The target is a carrier domain-containing protein from Acidobacteriota.

Target sequence: MNDAFILAGIRDVARKHVGWEGPIEPDMRLVEDLSLDSIKLLTLAIEVENRFQICLDPERDHELITVRDLVAAISHQISDTQKPEEENSHRDTEDTE

Starting binder, a 94-residue minibinder: SKEEKIKKIIETIETIAELLARNKKSGLDGKWRKRRTKRIVSAAVRFVKEEFKELKADEELKALLKRKIRNIRDAFDHEDVDELVEILEEIIDQ

Computed backbone of the complex, before any changes:
């Protein structure tokens, strides 16, 4: 359900920070179809993290082949990062400086 | 050509400096910011090592590249960019 929202964000990041003005659709491949070299891929990843307030795992970058793969990774990290439970409960465990 | 490779290297380093400068503006907490800075610097080091190895630069080209990289440092006035430039200069000298 969030895929359309995430895809719109990816399109915005690609246009603003990577200079890609063409179409972006889920079946497109990040390297071959979007013509992203290693630095443009880094730029895309970093600016996606900024856009969605997440942290992608750089050890898993090789698993991201298509736009759909990127959407899924973002969706997963949004769920992990925004668990409110973790932010609310850690005050008691920090008793020293 | 060697001129085209130098241009590519410099344009890429400018892109990396922009990423470092924007990391400061992202609003991420300090832990995420440090992790991302390390990721960006590591990518830059890898890129420059590989491209510079292929360039097979003589001392004049090394001096030219270092001068252009220092111009980037001066343009950004950013401590992470300063550190990046120091690292890249060492790579070029070795």
């Amino acid at each position: 359900m969030n895929d359309a929202f995430i895809l719109a964000g990816i399109r915005d990041v690609a246009r603003k920070h990577v200079g890609w003005e063409g179409p972006i659709e889920p079946d497109m491949r990040l390297v071959e179809d979007l013509s992203l070299d290693s630095i443009k891929l880094l730029t895309l990843a970093i600016e996606v993290e900024n856009r969605f307030q997440i942290c992608l795992d750089p050890e898993r970058d090789h698993e991201l082949i298509t736009v759909r793969d990127l959407v899924a990774a973002i969706s997963h990290q949004i769920s992990d990062t925004q668990k409110p439970e973790e932010e609310n409960s850690h005050r008691d465990t920090e008793d020293t400086e | 050509s060697k001129e085209e490779k130098i241009k590519k290297i410099i344009e890429t380093i400018e892109t990396i400096a922009e990423l470092l400068a924007r990391n400061k503006k992202s609003g991420l907490d300090g832990k995420w910011r440090k992790r991302r800075t390390k990721r960006i610097v590591s990518a830059a080091v890898r890129f420059v090592k590989e491209e510079f190895k292929e360039l097979k630069a003589d001392e004049e080209l090394k001096a030219l590249l270092k001068r252009k990289i220092r111009n980037i440092r001066d343009a950004f006035d950013h401590e992470d960019v300063d550190e990046l430039v120091e690292i890249l200069e060492e790579i070029i000298d070795q």

The site is a mostly helical surface of the target, where nonpolar I39, L42 and I46 lie alongside polar H17, T43 and N50 and acidic E47, E49 and D61. A loop running from Q53 to P58 borders it. The binder covers this surface with its first two helices. Every structure and every effect on binding described here comes from computation, not experiment.

Each mutant is compared with the parent sequence, meaning the best design so far. Swaps are always in the binder, and the residues they touch belong to the target.

The first mutant combines L19→I, R35→Q and R36→K. L19 rests on the target's L42, T43 and I46, while R35 only grazes C55 and P58. R36 lies against I46, forms a salt bridge with E49 and hydrogen-bonds to N50. Predicted affinity is lower. No reliable pose emerges, so the loss cannot be traced to a particular contact or swap.

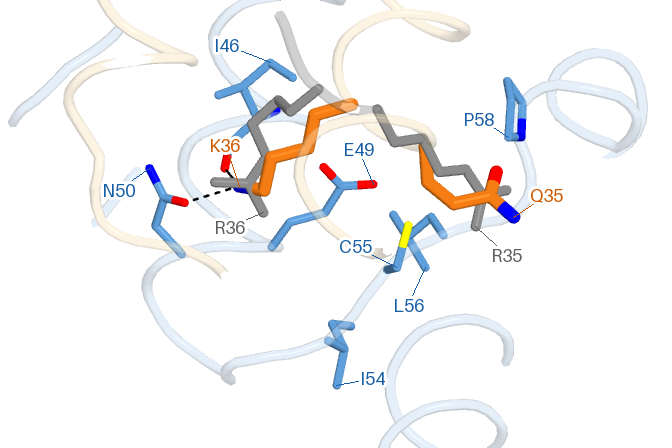
R36→K and R35→Q near the target's I46, E49, N50 and C55, with old side chains in gray, new ones in orange and target residues in blue. In every panel, a dashed line is a polar contact in that particular model; a bond that most other predictions lack is treated as absent in the text.

The next mutant pairs R35→Q with R36→I and also makes F47→Y, changing a ring that sits on the target's I39. The combination is expected to hurt. Q35 now meets C55 and Y47 adds S38, but I36 merely leans on E49. Isoleucine offers neither a charge nor a side-chain hydrogen bond, and the missing links to E49 and N50 probably outweigh the added packing.

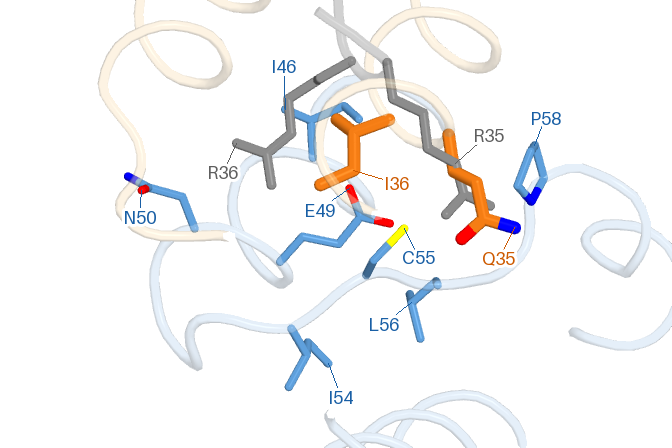
R36→I and R35→Q beside the target's I46, E49, N50 and C55.

S26→N alters a loop residue that brushes the target's N50 and Q53. Predicted affinity is essentially unchanged. The asparagine packs against N50 and hydrogen-bonds to it, but such a bond may gain little over the bonds both groups could make with water.

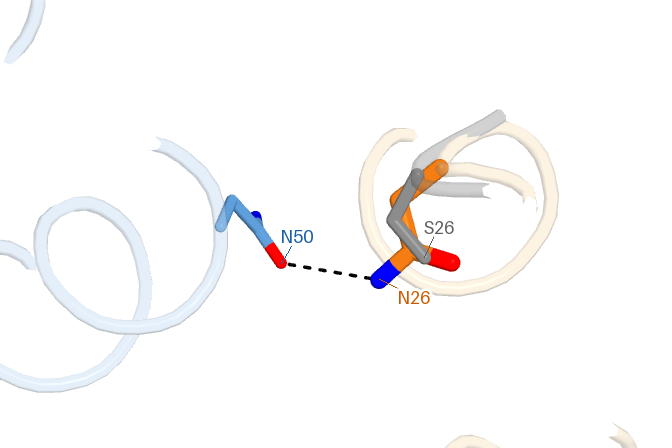
S26→N next to the target's N50.

R22→Y replaces an arginine that hydrogen-bonds to the target's H17 and forms a salt bridge with E47. This swap is predicted to diminish binding. The tyrosine leaves both partners and settles against N50. A neutral ring cannot complement the charge of E47, which likely explains the loss.

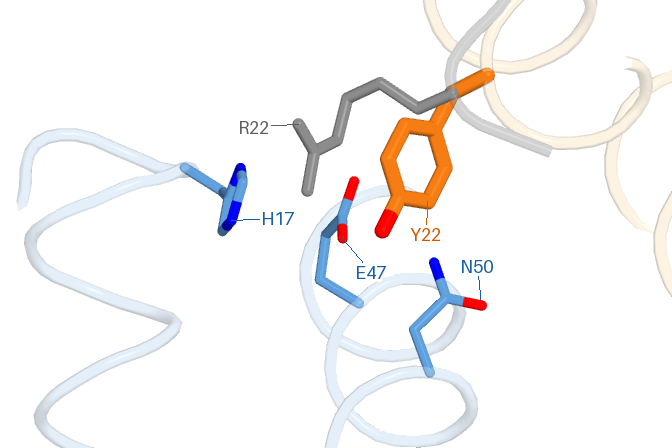
R22→Y with the target's H17, E47 and N50.

Another mutant makes R22→K at that position, along with W32→Q, where tryptophan covers the target's I54 and C55. Binding is predicted to stay about level. K22 keeps the E47 salt bridge without the bond to H17, Q32 retains only C55, and L19 slips off T43. The positive charge thus seems to be what counts at position 22, and the large ring at 32 looks dispensable.

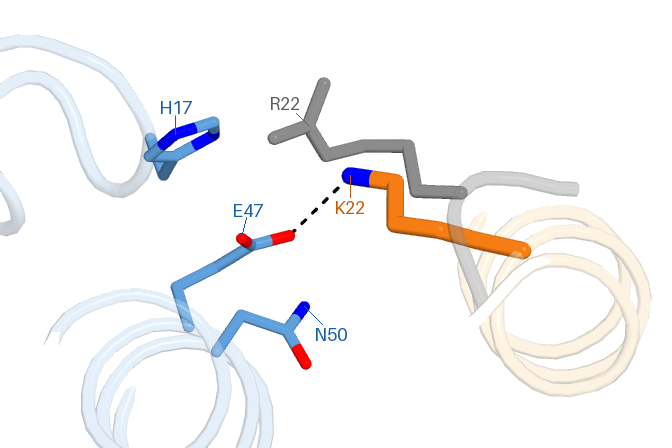
R22→K with the target's H17, E47 and N50.

L28→Q, R36→K and I40→V come next. L28 has no lasting contact, R36 engages the target's I46, E49 and N50, and I40 sits on I46. Together the swaps are expected to hurt. Q28 skims Q53 and V40 still reaches I46. K36 keeps the hydrogen bond to N50 but loses I46 and the salt bridge with E49. Lysine may lack the reach and geometry of arginine here, though the other swaps could contribute.

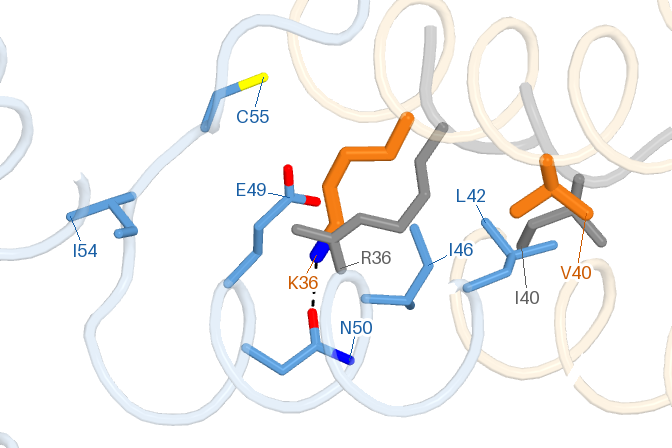
R36→K and I40→V facing the target's L42, I46, E49 and N50.

L19→T, I40→M and A43→L all concern the target's nonpolar patch: L19 spans L42, T43 and I46, I40 meets I46, and A43 just reaches L42. Predicted affinity is far lower, and the model cannot place the binder with confidence. A shorter, more polar residue at 19 and longer ones at 40 and 43 could spoil the fit, but that remains conjecture.

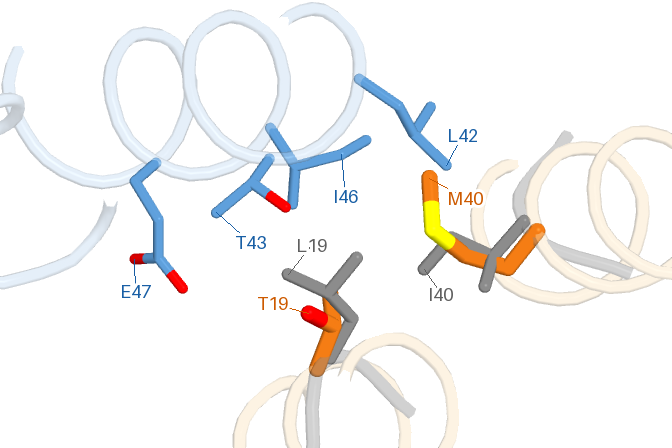
L19→T and I40→M laid onto the parent's pose, near the target's L42, T43, I46 and E47.

The following mutant carries I16→K, R36→K and F47→L. I16 lightly touches the target's I39, F47 packs against it, and R36 holds E49 and N50. The set is predicted to diminish binding sharply. Again there is no dependable pose to inspect. Placing a charge beside nonpolar I39 while removing an aromatic ring may compound the change at 36.

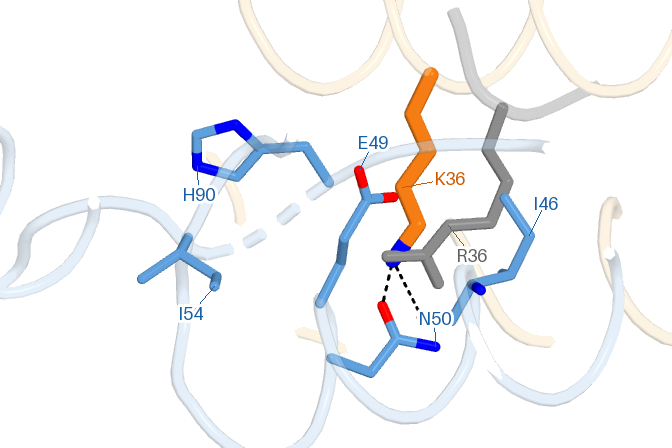
R36→K with the target's I46, E49, N50 and I54.

L28→F is a lone swap at the loop leucine that makes no consistent contact with the target. It is predicted to boost binding. The phenylalanine lies against E49 and Q53, although the binder's R39 gives up its contact with L42. The larger, flat side chain probably buries surface that leucine leaves open. This mutant becomes the parent sequence.

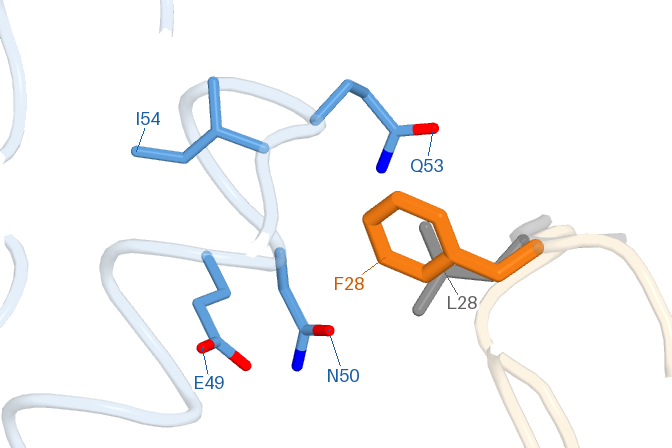
L28→F beside the target's E49, N50, Q53 and I54.

With F28 in place, the next swaps are R22→K, W32→E and A43→V. In this parent, R22 pairs with the target's E47, W32 touches C55, and A43 has only a glancing contact with L42. Predicted affinity is higher. K22 and E32 keep the same partners, while V43 packs against S38 and L42. Elsewhere, the binder's T12 gains contact with I39, and R39 returns to L42. Valine filling a small gap is a plausible cause, but no mutant tests it alone. All three swaps join the parent sequence.

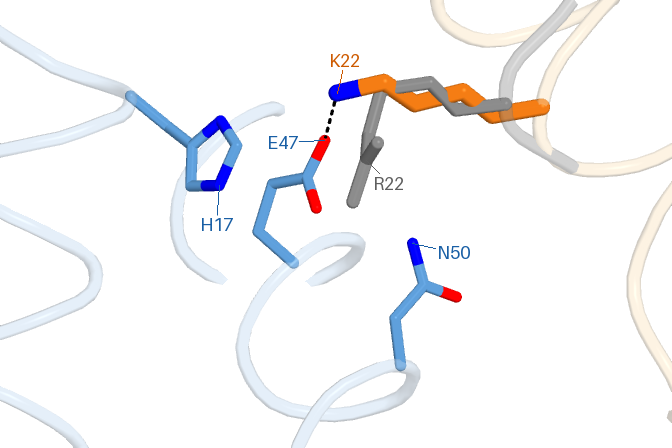
R22→K near the target's H17, E47 and N50.

A21→E and R33→K change two residues that have no stable contact with the target. The pair is expected to make little difference. Neither new side chain engages the target either, so the parent sequence is kept.

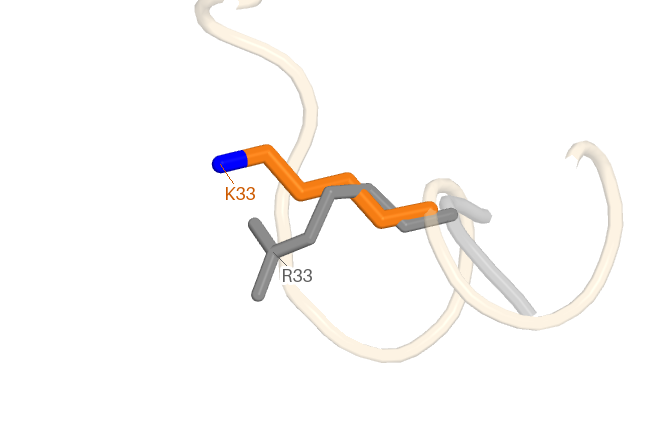
R33→K, with no target residue close enough to draw.

D80→R reverses a charge on the binder's fourth helix, where the aspartate makes no sustained contact with the target. Predicted affinity is lower. The arginine finds no steady partner either, and the contacts do not explain the result.

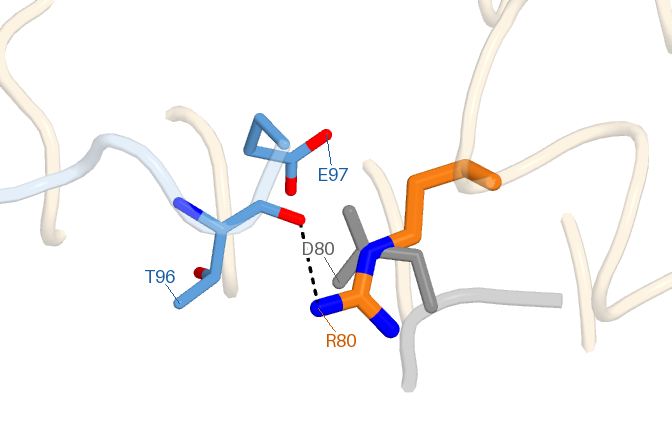
D80→R with the parent binder laid onto the new pose, near the target's T96 and E97.

F28→N and R36→Q are made together. By now F28 spreads over the target's E49, Q53, I54 and C55, and R36 still engages I46, E49 and N50. The swaps are expected to hurt badly. N28 holds on to nothing, and Q36 trades the salt bridge for a hydrogen bond to E49 and lets go of N50. The binder's T12, E32 and R39 also lose contacts. Removing both the ring and the charge likely loosens this whole side of the interface.

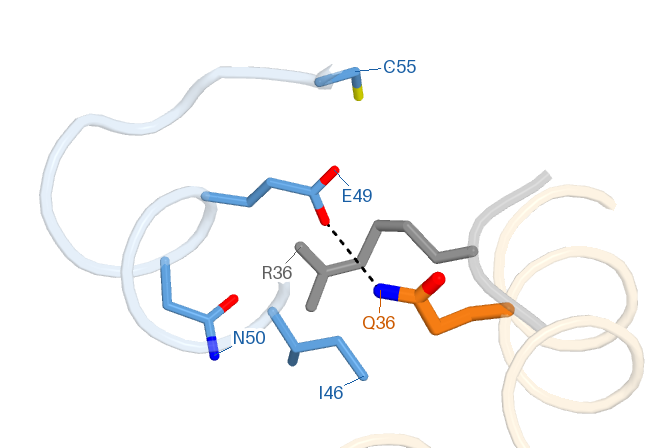
R36→Q with the target's I46, E49, N50 and C55.

In the next mutant, K8→F replaces a lysine that grazes the target's D37, and L19→P replaces the leucine on L42, T43 and I46. Predicted affinity is much lower. F8 makes no lasting contact, P19 keeps only I46, and K22 loses its packing on E47. Proline covers less surface and cannot donate a backbone hydrogen bond within the helix, making it the likelier cause.

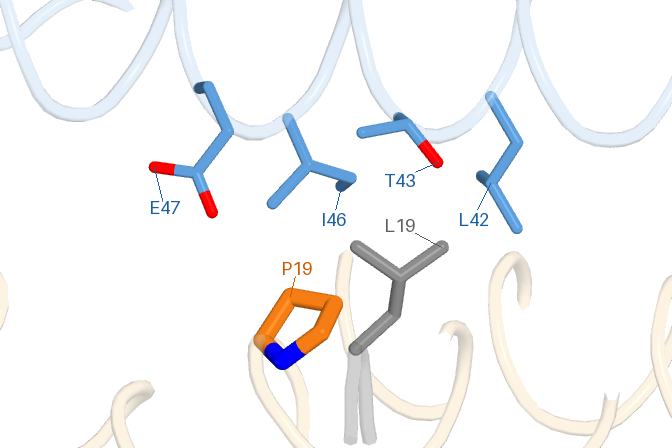
L19→P facing the target's L42, T43, I46 and E47.

F28→W, R35→V and R39→W follow. F28 covers the target's E49 and adjacent loop, and R35 skims L56 and P58. R39 packs on L42 and P58 and forms salt bridges with E49 and D61. This mutant is predicted to diminish binding. W28 exchanges Q53 for a hydrogen bond to N50, and V35 brushes P58. W39 adds A45 and hydrogen-bonds to D61, but both salt bridges vanish, and the binder's first helix loses some packing. Extra bulk apparently does not make up for the charge.

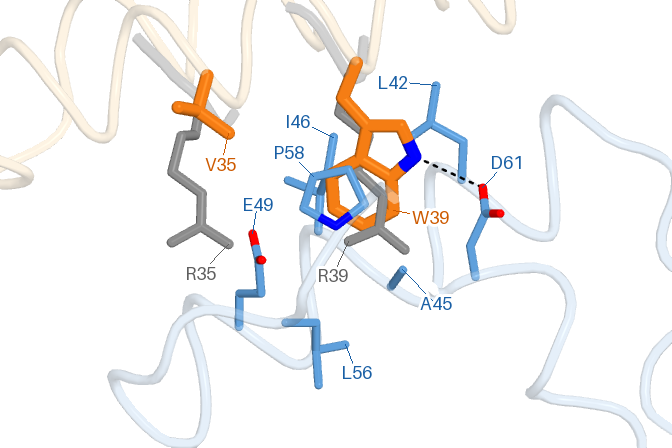
R39→W and R35→V near the target's L42, A45, E49, P58 and D61.

F28→N returns, this time with R36→Y, again replacing the ring on the target's loop and the arginine that holds E49 and N50. Predicted affinity is far lower. No trustworthy pose is found, but as in the earlier pairing, losing both ring and charge is a reasonable explanation.

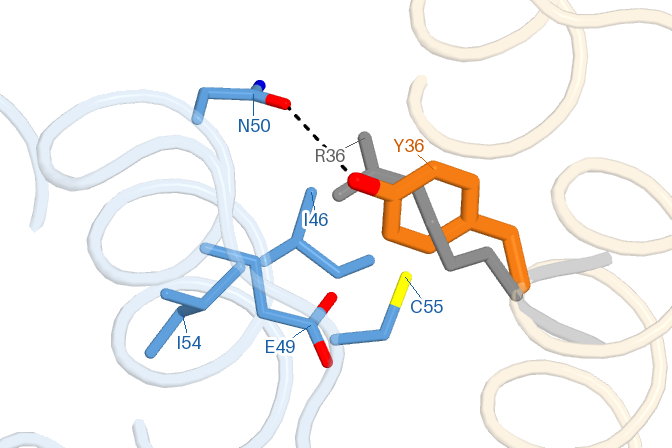
R36→Y with the target's I46, E49, N50, I54 and C55.

D29→S and T37→A alter a loop residue and a second-helix residue, neither in regular contact with the target. The pair is expected to help. The new side chains make no steady contacts either, so the interface offers no direct explanation. Removing a negative charge near an acidic surface, or using helix-favoring alanine, might contribute. Both swaps are kept.

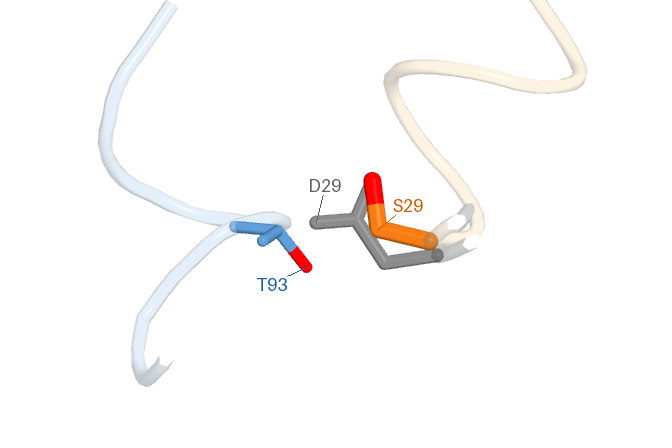
D29→S with the parent binder laid onto the new pose, near the target's T93.

This mutant is the best design overall, carrying R22→K, L28→F, D29→S, W32→E, T37→A and A43→V. Its predicted affinity is far higher than that of the starting binder, and its interface is modelled with confidence.

Final sequence: SKEEKIKKIIETIETIAELLAKNKKSGFSGKERKRRAKRIVSVAVRFVKEEFKELKADEELKALLKRKIRNIRDAFDHEDVDELVEILEEIIDQ

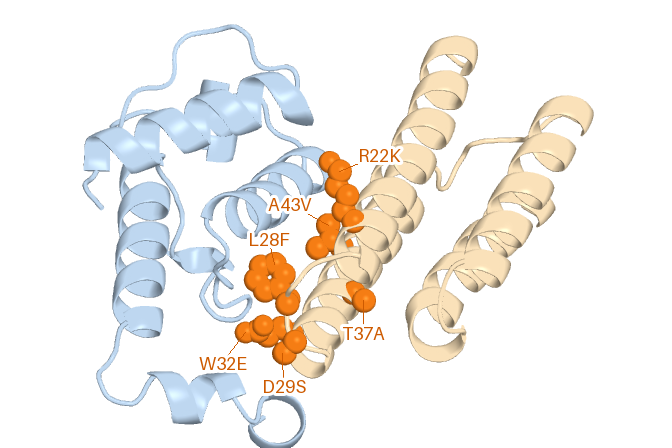
The final complex, with the target in pale blue, the binder in pale orange and side chains that differ from the start as orange spheres.

For this target, the predictions favor close nonpolar packing flanked by positive charges. The binder's L19, I40 and V43 cover the patch around the target's L42 and I46, while T12, T15, I16 and F47 surround its I39. Phenylalanine at binder position 28 suits the surface from E49 to C55. Arginines are favored at 36, for the target's E49 and N50, and at 39, for its E49 and D61. Either lysine or arginine serves at 22, opposite E47, and position 32 tolerates polar side chains.

The predictions argue against removing these positive charges, putting lysine at 36, introducing proline into the first helix or reversing the charge at 80. Every mutant that replaces L19 or R36 has lower predicted affinity, although each also carries other swaps. An extra hydrogen bond, as at position 26, is not enough in itself to raise predicted affinity.